# Antibody side chains at a mixed hydrophobic and charged site on FliW

A loop arginine, just beyond a helical run of one phenylalanine and two leucines, marks this site on the bacterial flagellar assembly factor FliW. All structures and binding effects described here are computed predictions, not measurements.

Target sequence: MKFVNQLIGEIEVSNEKVIDFPHGIIGFENHKKFAIVNNTNYKPFCWLISLDQNDFAIPVVNPFLLIREYHKQFPRELMEELKENESNYEVLCVVNPKGSNGSVTLNLKGPILIDYIKQEGRQIILTAEILSVSYPLN

Starting antibody Fv: VH: EVQLLESGGGLVQPGGSLRLTCATSGFTFNQISMSWVRQAPGKGLEWVSSYRIRQIDIYYADSVKGRFTISRDNSKSTLSLHMNSLRAEDSALYFCAKDEMTIMNPELIDSWGQGTLVTVSS VL: DIQMTQSPSTLSASVGDRVTITCRASQSVFYTLAWYQQKPGKAPKLLIYTADELQSGVPSRFSGSGSGTEFTLTISSLQPDDFATYYCQHPGIPPYTFGQGTKVEIK

Predicted structure:
Amino acid sequence: MKFVNQLIGEIEVSNEKVIDFPHGIIGFENHKKFAIVNNTNYKPFCWLISLDQNDFAIPVVNPFLLIREYHKQFPRELMEELKENESNYEVLCVVNPKGSNGSVTLNLKGPILIDYIKQEGRQIILTAEILSVSYPLN
Amino acid sequence: EVQLLESGGGLVQPGGSLRLTCATSGFTFNQISMSWVRQAPGKGLEWVSSYRIRQIDIYYADSVKGRFTISRDNSKSTLSLHMNSLRAEDSALYFCAKDEMTIMNPELIDSWGQGTLVTVSS
Amino acid sequence: DIQMTQSPSTLSASVGDRVTITCRASQSVFYTLAWYQQKPGKAPKLLIYTADELQSGVPSRFSGSGSGTEFTLTISSLQPDDFATYYCQHPGIPPYTFGQGTKVEIK
Repeated sequence: MKFVNQLIGEIEVSNEKVIDFPHGIIGFENHKKFAIVNNTNYKPFCWLISLDQNDFAIPVVNPFLLIREYHKQFPRELMEELKENESNYEVLCVVNPKGSNGSVTLNLKGPILIDYIKQEGRQIILTAEILSVSYPLN
Repeated sequence: EVQLLESGGGLVQPGGSLRLTCATSGFTFNQISMSWVRQAPGKGLEWVSSYRIRQIDIYYADSVKGRFTISRDNSKSTLSLHMNSLRAEDSALYFCAKDEMTIMNPELIDSWGQGTLVTVSS
Repeated sequence: DIQMTQSPSTLSASVGDRVTITCRASQSVFYTLAWYQQKPGKAPKLLIYTADELQSGVPSRFSGSGSGTEFTLTISSLQPDDFATYYCQHPGIPPYTFGQGTKVEIK
């Protein structure tokens, strides 16, 4: 199906690309359905595009490509569970392109887990004090 | 043990068509992204096409867009490359490749077949 | 598209030498860089992923480093089995781009 997002333009979204967020994303709770659209201009970043409203898209990235040893901040039991069917899942972090002093920042406390088999996303809240909701990438 | 076996290469005239097939075993085919990569004689590696499973996305190199079609058959655990309007510059050894589908190393080619040779006569 | 440029194109070395190959990306790819080894008549073999992680079964004399736009593959003490062509590659969202290759030859 075709969907028009004011920030990204017209996109093709098949039903198998729709990701449900039953509990939403903190700060964006009025958005429950998303699609992931690849951003070929700024790899490895992608767009998480709301299908509920046409004026919302947020950049996301697999944090393991950027932050060494970030996986150690995840609960061990969760990581073990994910590794049993690892090809089903993806972990993404929300990117803020307009952070303080113009820095691009990454929310390391609230990673998003995508389950591609269920077509569901949920936000995981990590508790380690060293993690930042505004980690600078520069 | 992961096995990837390409077939369907051969000699073809310019403008002709071929269908390459990659038979696979040793992994769960329908959960793993796969690619075609080619190598012209004496030249480097050139990515051709990918079939990504997670977002069900299909990608082509600009040099082959509109002429080549990647497909997969989950019931036979096979990847195919349908090549049309072949040109001399398409002559190469064509490798089938699979990704390691981990949460920390997504979209990383970790296994390759031995390749099938395509020669487009001048 | 991201361009991957390797240097040198060809390198002559003796057994026991330290060998360094570089790869430059036309824009930042962070740590998303892999290195492959290809021996004559063989399929490529993954050596290094995420810039500096060794693939299982790869000898420890191989190492990778770098991030962003500049990356290095190092062989600390060259062995006879290491004479091959080496490619860098940016994995992730296609298009995948390979460097043009570096042939390591016996001196």

Heavy- and light-chain residues carry the prefixes H: and L: and are numbered sequentially; unprefixed residues belong to FliW. Each trial modifies the baseline, the best design so far, and only gains are carried forward.

## Trial 1

L:p.Phe30Tyr, L:p.Gly92Phe and L:p.Ile93Phe give a predicted gain and enter the baseline. Where glycine has no lasting contact, L:Phe92 meets Pro44, Leu65 and Leu66. L:Tyr30 keeps only Leu66, and L:Phe93 lies against Lys43 and Pro44, giving up Asn38 and a backbone hydrogen bond. Covering the hydrophobic patch plausibly helps, although no change is tested alone.

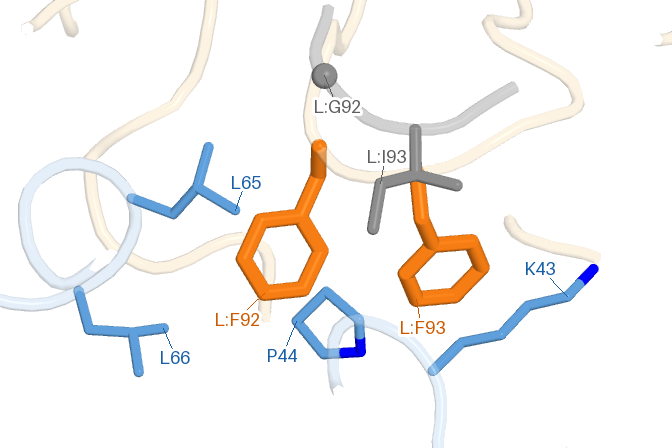
L:p.Gly92Phe and L:p.Ile93Phe, old residues gray and new orange, with target Lys43, Pro44, Leu65 and Leu66 blue. Dashes in these pictures mark polar contacts in a single prediction; the discussion ignores those that don't recur across predictions.

## Trial 2

With H:p.Ile103Phe, L:p.Thr32Ser and L:p.Phe93Leu, the modelled interface deteriorates. H:Phe103 adds Met79 and Val91 to its contacts in the pocket around Phe64, but its backbone hydrogen bond moves from Glu86 to Asn62. L:Ser32 loses threonine's bond to the Leu65 backbone, a possible cost, while L:Leu93 keeps the same partners.

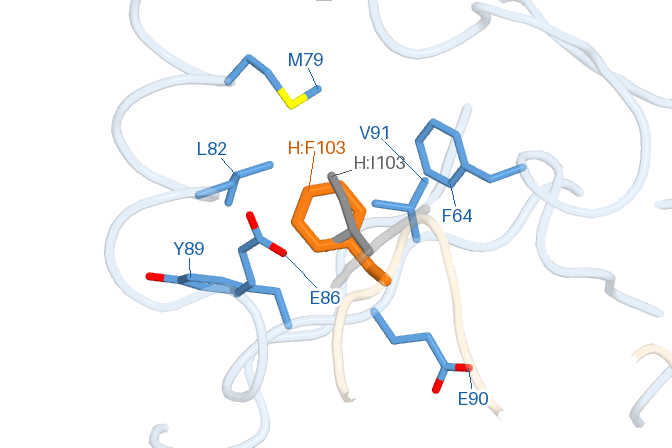
H:p.Ile103Phe among Phe64, Met79, Leu82 and Tyr89.

## Trial 3

H:p.Tyr59Asn, L:p.Tyr31Phe and L:p.Pro94His produce a large predicted loss. H:Asn59 hydrogen-bonds to Thr40 and L:Phe31 adds Leu66, but L:His94 lacks proline's backbone bond to Lys43. Other light-chain contacts with Leu65, Leu66 and Arg68 also vanish, suggesting that the rigid proline helps seat this chain.

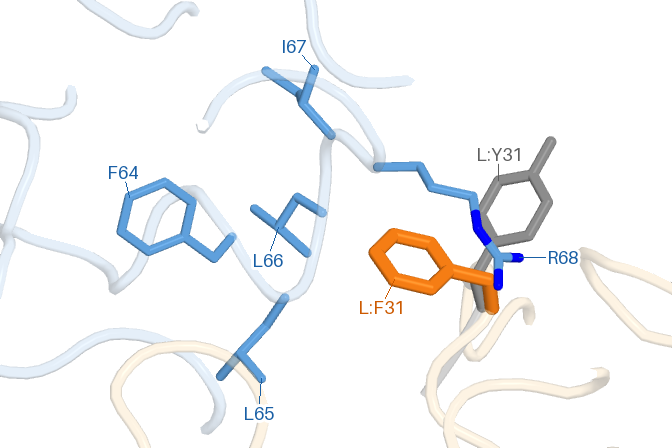
L:p.Tyr31Phe beside Leu65, Leu66 and Arg68.

## Trial 4

Combining H:p.Gln55Lys, L:p.Tyr31Gly and L:p.Glu53Trp is expected to reduce affinity. H:Lys55 turns a hydrogen bond with Glu90 into a salt bridge. Arg68, however, loses both the tyrosine ring and the glutamate's charge, as L:Trp53 rests on His71. Stripping away the ring may outweigh the new ion pair.

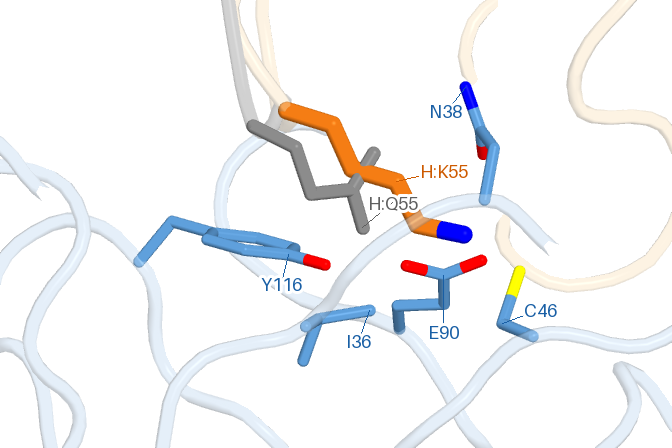
H:p.Gln55Lys near Ile36 and Glu90.

## Trial 5

After H:p.Gln55Arg, L:p.Thr32Asn and L:p.Glu53Ile, the modelled interface improves, and all three join the baseline. H:Arg55 stays against Ile36 and, unlike glutamine, complements the charge of Glu90. L:Asn32 preserves the hydrogen bond to the Leu65 backbone and adds packing there. Together these apparently outweigh the Arg68 salt bridge that L:Ile53 cannot form.

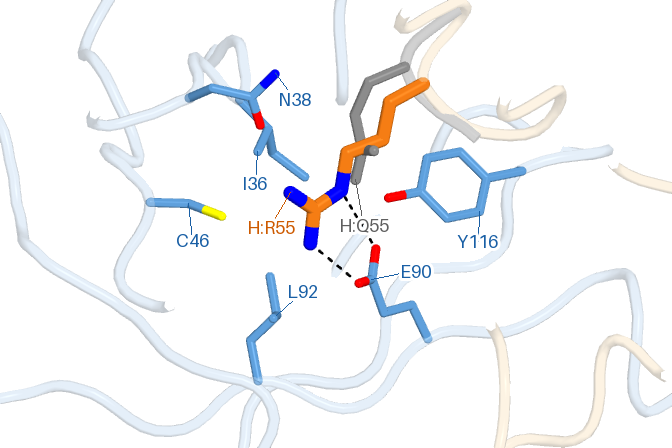
H:p.Gln55Arg with Ile36, Glu90 and Tyr116.

## Trial 6

H:p.Arg54Phe, H:p.Arg55Met and L:p.Asn32Glu are expected to reduce affinity sharply. The new side chains still touch Tyr116, Ile36 and Leu65, respectively, but the Glu90 salt bridge and the bonds to the Ser87 and Leu65 backbones disappear. None of these side chains normally donates a hydrogen bond, which probably matters here.

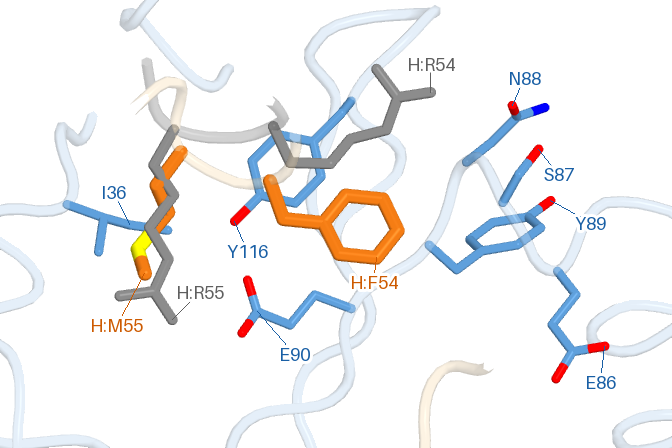
H:p.Arg54Phe and H:p.Arg55Met near Ile36, Ser87, Glu90 and Tyr116.

## Trial 7

H:p.Arg55Val, H:p.Ile103Asn and L:p.Asn32Ile bring a predicted loss. H:Val55 forfeits the Glu90 salt bridge and L:Ile32 the Leu65 hydrogen bond. H:Asn103 bonds to Asn62 and the Val91 backbone but leaves Phe64, Leu82 and Tyr89, seemingly a poor exchange in a hydrophobic pocket.

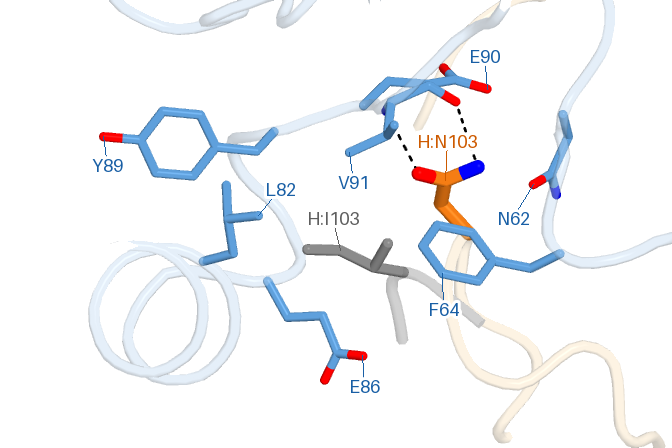
H:p.Ile103Asn among Asn62, Phe64 and Val91.

## Trial 8

With L:p.Tyr30Phe, L:p.Asn32Asp and L:p.Asp52Met, the modelled interface deteriorates markedly. L:Phe30 retains Leu66, L:Met52 touches Arg68 without a salt bridge, and L:Pro94 loses its Lys43 bond. L:Asp32 no longer bonds to the Leu65 backbone; as in trial 6, a carboxylate may be ill suited to replacing the amide.

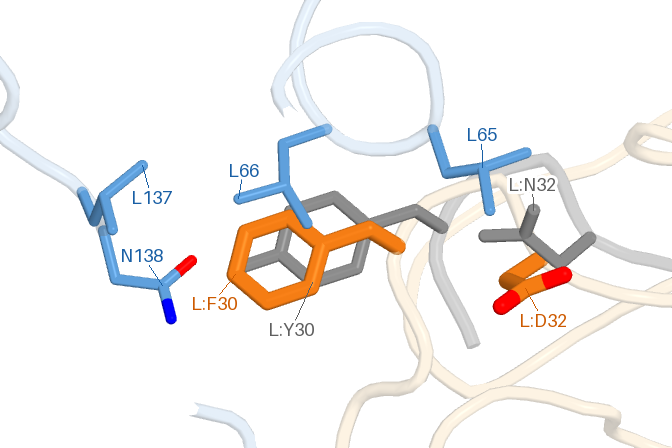
L:p.Tyr30Phe and L:p.Asn32Asp beside Leu65 and Leu66.

## Trial 9

L:p.Tyr31His, L:p.Thr50Ser and L:p.Phe93Trp leave predicted affinity about level. Both new rings inherit their predecessors' partners: Arg68 for L:His31, Lys43 and Pro44 for L:Trp93. New hydrogen bonds between L:Ser50 and Arg68 bring no evident net benefit.

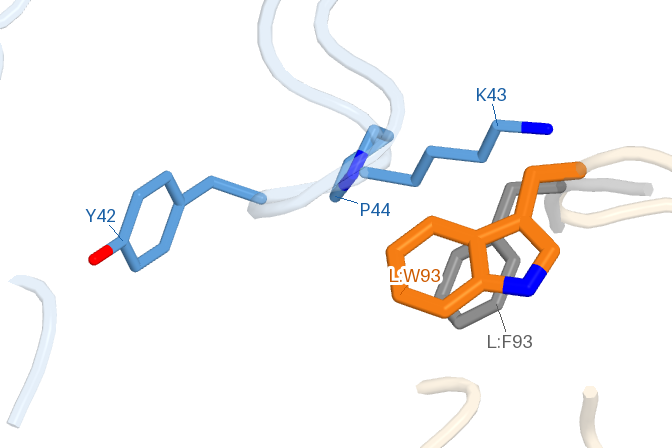
L:p.Phe93Trp with Tyr42, Lys43 and Pro44.

## Trial 10

H:p.Ile56Lys, H:p.Thr102Ser and H:p.Ile103Val have little predicted effect. H:Lys56 loosens contact with Glu16 and Lys17, as H:Ser102 does with Glu86. The shorter H:Val103 misses Leu82 and Val91 but retains Phe64, Tyr89 and its backbone bond to Glu86, which may suffice.

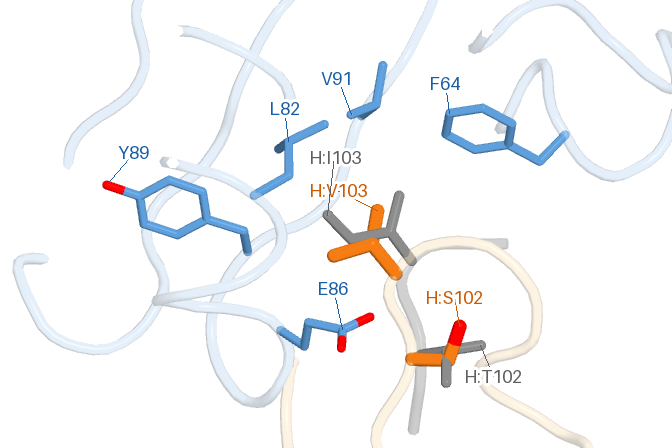
H:p.Thr102Ser and H:p.Ile103Val near Phe64, Glu86 and Tyr89.

## Trial 11

Under H:p.Ile56Tyr, H:p.Ile103Leu and L:p.Asp52Gly, the modelled interface holds steady. H:Tyr56 keeps Glu16 and Lys17, and H:Leu103 occupies much the same pocket as isoleucine. L:Gly52 abandons the Arg68 salt bridge, suggesting that its absence alone does not explain trial 8.

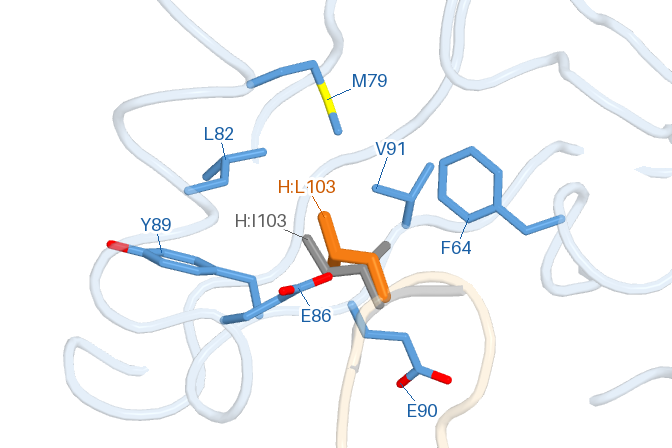
H:p.Ile103Leu among Phe64, Leu82 and Tyr89.

## Trial 12

L:p.Phe92Trp, L:p.Phe93Leu and L:p.Pro94Ile are expected to reduce affinity. L:Trp92 covers the same patch as phenylalanine, but L:Leu93 loses Pro44 and L:Ile94 merely leans on Lys43, without the backbone bond. As in trial 3, replacing proline may disturb the loop's shape.

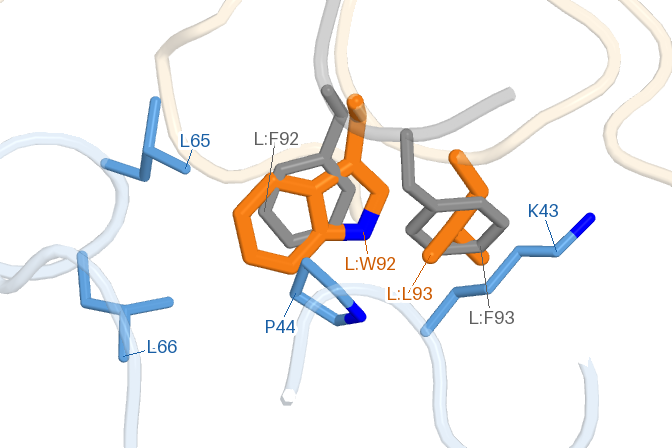
L:p.Phe92Trp and L:p.Phe93Leu beside Lys43, Pro44, Leu65 and Leu66.

## Trial 13

For H:p.Arg54Lys, H:p.Thr102Asn and L:p.Phe92Lys, the result is a predicted loss. H:Lys54 bonds to the Glu86 and Tyr89 backbones instead of Ser87, and H:Asn102 only grazes Glu86. L:Lys92 relinquishes Pro44 and Leu66, so charge on this hydrophobic patch is a likely liability.

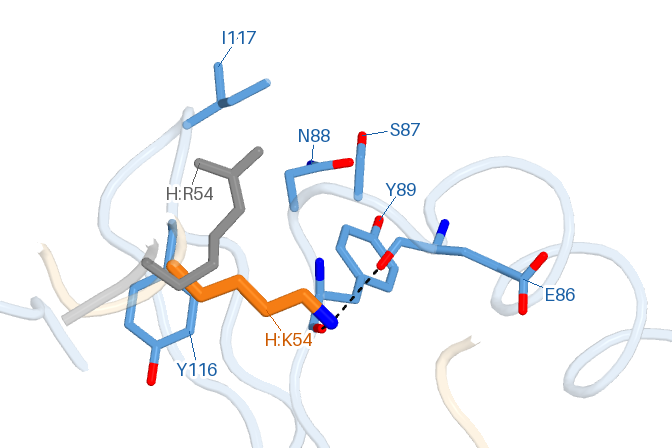
H:p.Arg54Lys with Glu86, Ser87, Tyr89 and Tyr116.

## Trial 14

H:p.Gln31Lys, H:p.Ile56Asn and L:p.Ile53Glu scarcely alter expected affinity. H:Lys31 settles against Ser87, while H:Asn56 largely withdraws from Glu16 and Lys17. L:Glu53 restores a salt bridge to Arg68, again suggesting that such pairing is not decisive.

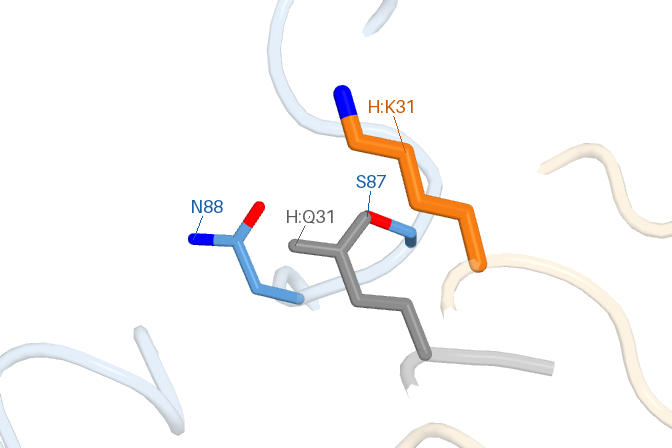
H:p.Gln31Lys near Ser87 and Asn88.

## Trial 15

H:p.Arg54Asn, L:p.Thr50Asp and L:p.Phe93Ala are predicted to be roughly neutral together. H:Asn54 loses Ser87 but keeps Tyr116, and even the small L:Ala93 reaches Lys43 and Pro44. A backbone bond from L:Asp50 to Arg68 and a salt bridge from H:Asp57 to Lys17 appear and may compensate.

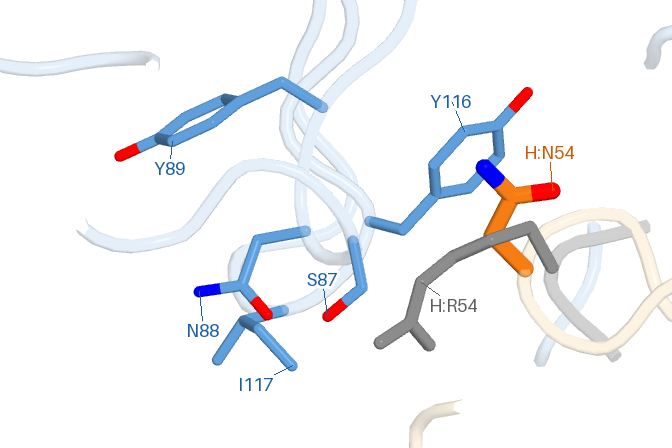
H:p.Arg54Asn beside Ser87 and Tyr116.

## Trial 16

H:p.Arg54Ile, H:p.Arg55Met and L:p.Phe93Leu cause a large predicted loss. L:Leu93 keeps its partners, and both heavy-chain replacements rest on Tyr116, but the Ser87 hydrogen bond, Ile36 contact and Glu90 salt bridge are gone. Echoing trial 6, nonpolar contact seems an inadequate substitute for the paired arginines.

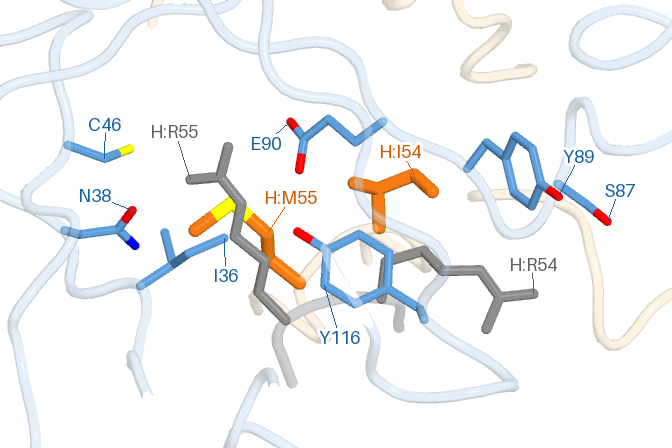
H:p.Arg54Ile and H:p.Arg55Met with Ile36, Ser87, Glu90 and Tyr116.

## Trial 17

Following H:p.Met104Val, L:p.Asp52Tyr and L:p.Ile53Trp, predicted affinity is essentially unchanged. H:Val104 still reaches Phe64 and His71, so methionine's length seems unnecessary. L:Tyr52 exchanges the Arg68 salt bridge for packing, and L:Trp53 remains peripheral.

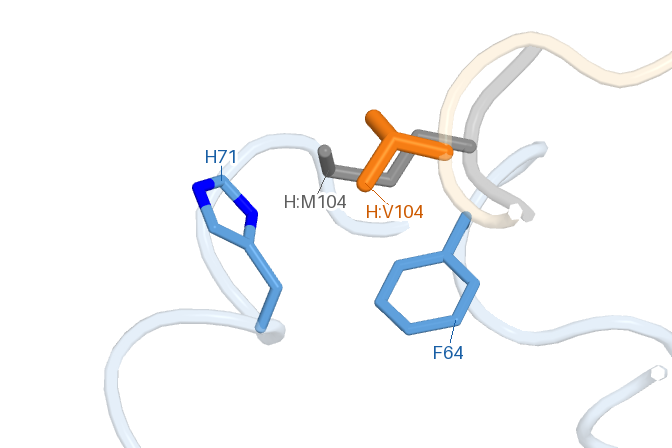
H:p.Met104Val against Phe64 and His71.

## What the predictions favor

The best design comes from trial 5 and represents a large predicted gain over the start, with a confidently modelled interface. It carries H:p.Gln55Arg, L:p.Phe30Tyr, L:p.Thr32Asn, L:p.Glu53Ile, L:p.Gly92Phe and L:p.Ile93Phe.

Final sequence: VH: EVQLLESGGGLVQPGGSLRLTCATSGFTFNQISMSWVRQAPGKGLEWVSSYRIRRIDIYYADSVKGRFTISRDNSKSTLSLHMNSLRAEDSALYFCAKDEMTIMNPELIDSWGQGTLVTVSS VL: DIQMTQSPSTLSASVGDRVTITCRASQSVYYNLAWYQQKPGKAPKLLIYTADILQSGVPSRFSGSGSGTEFTLTISSLQPDDFATYYCQHPFFPPYTFGQGTKVEIK

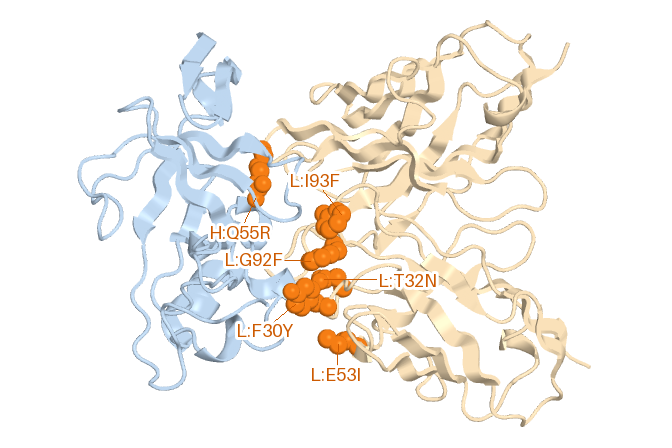
The final complex, with FliW pale blue, the antibody pale orange and changed side chains as orange spheres.

Because changes always come in groups, preferences at single positions are inferences. On the heavy chain, the predictions favor H:Arg55 against Glu90, a hydrogen-bonding neighbor such as H:Arg54, and a branched aliphatic residue such as H:Ile103 in the Phe64 pocket. On the light chain, they favor the ring of L:Phe92 over Pro44, Leu65 and Leu66, the neutral amide of L:Asn32 at the Leu65 backbone, and L:Pro94 beside Lys43. A ring like that of L:Tyr31 appears worth keeping against Arg68, whereas salt bridges to that arginine seem optional.

The predictions disfavor making both H:Arg54 and H:Arg55 hydrophobic, replacing L:Asn32 with an acid or L:Phe92 with lysine, exchanging H:Ile103 for phenylalanine or asparagine, and removing L:Pro94.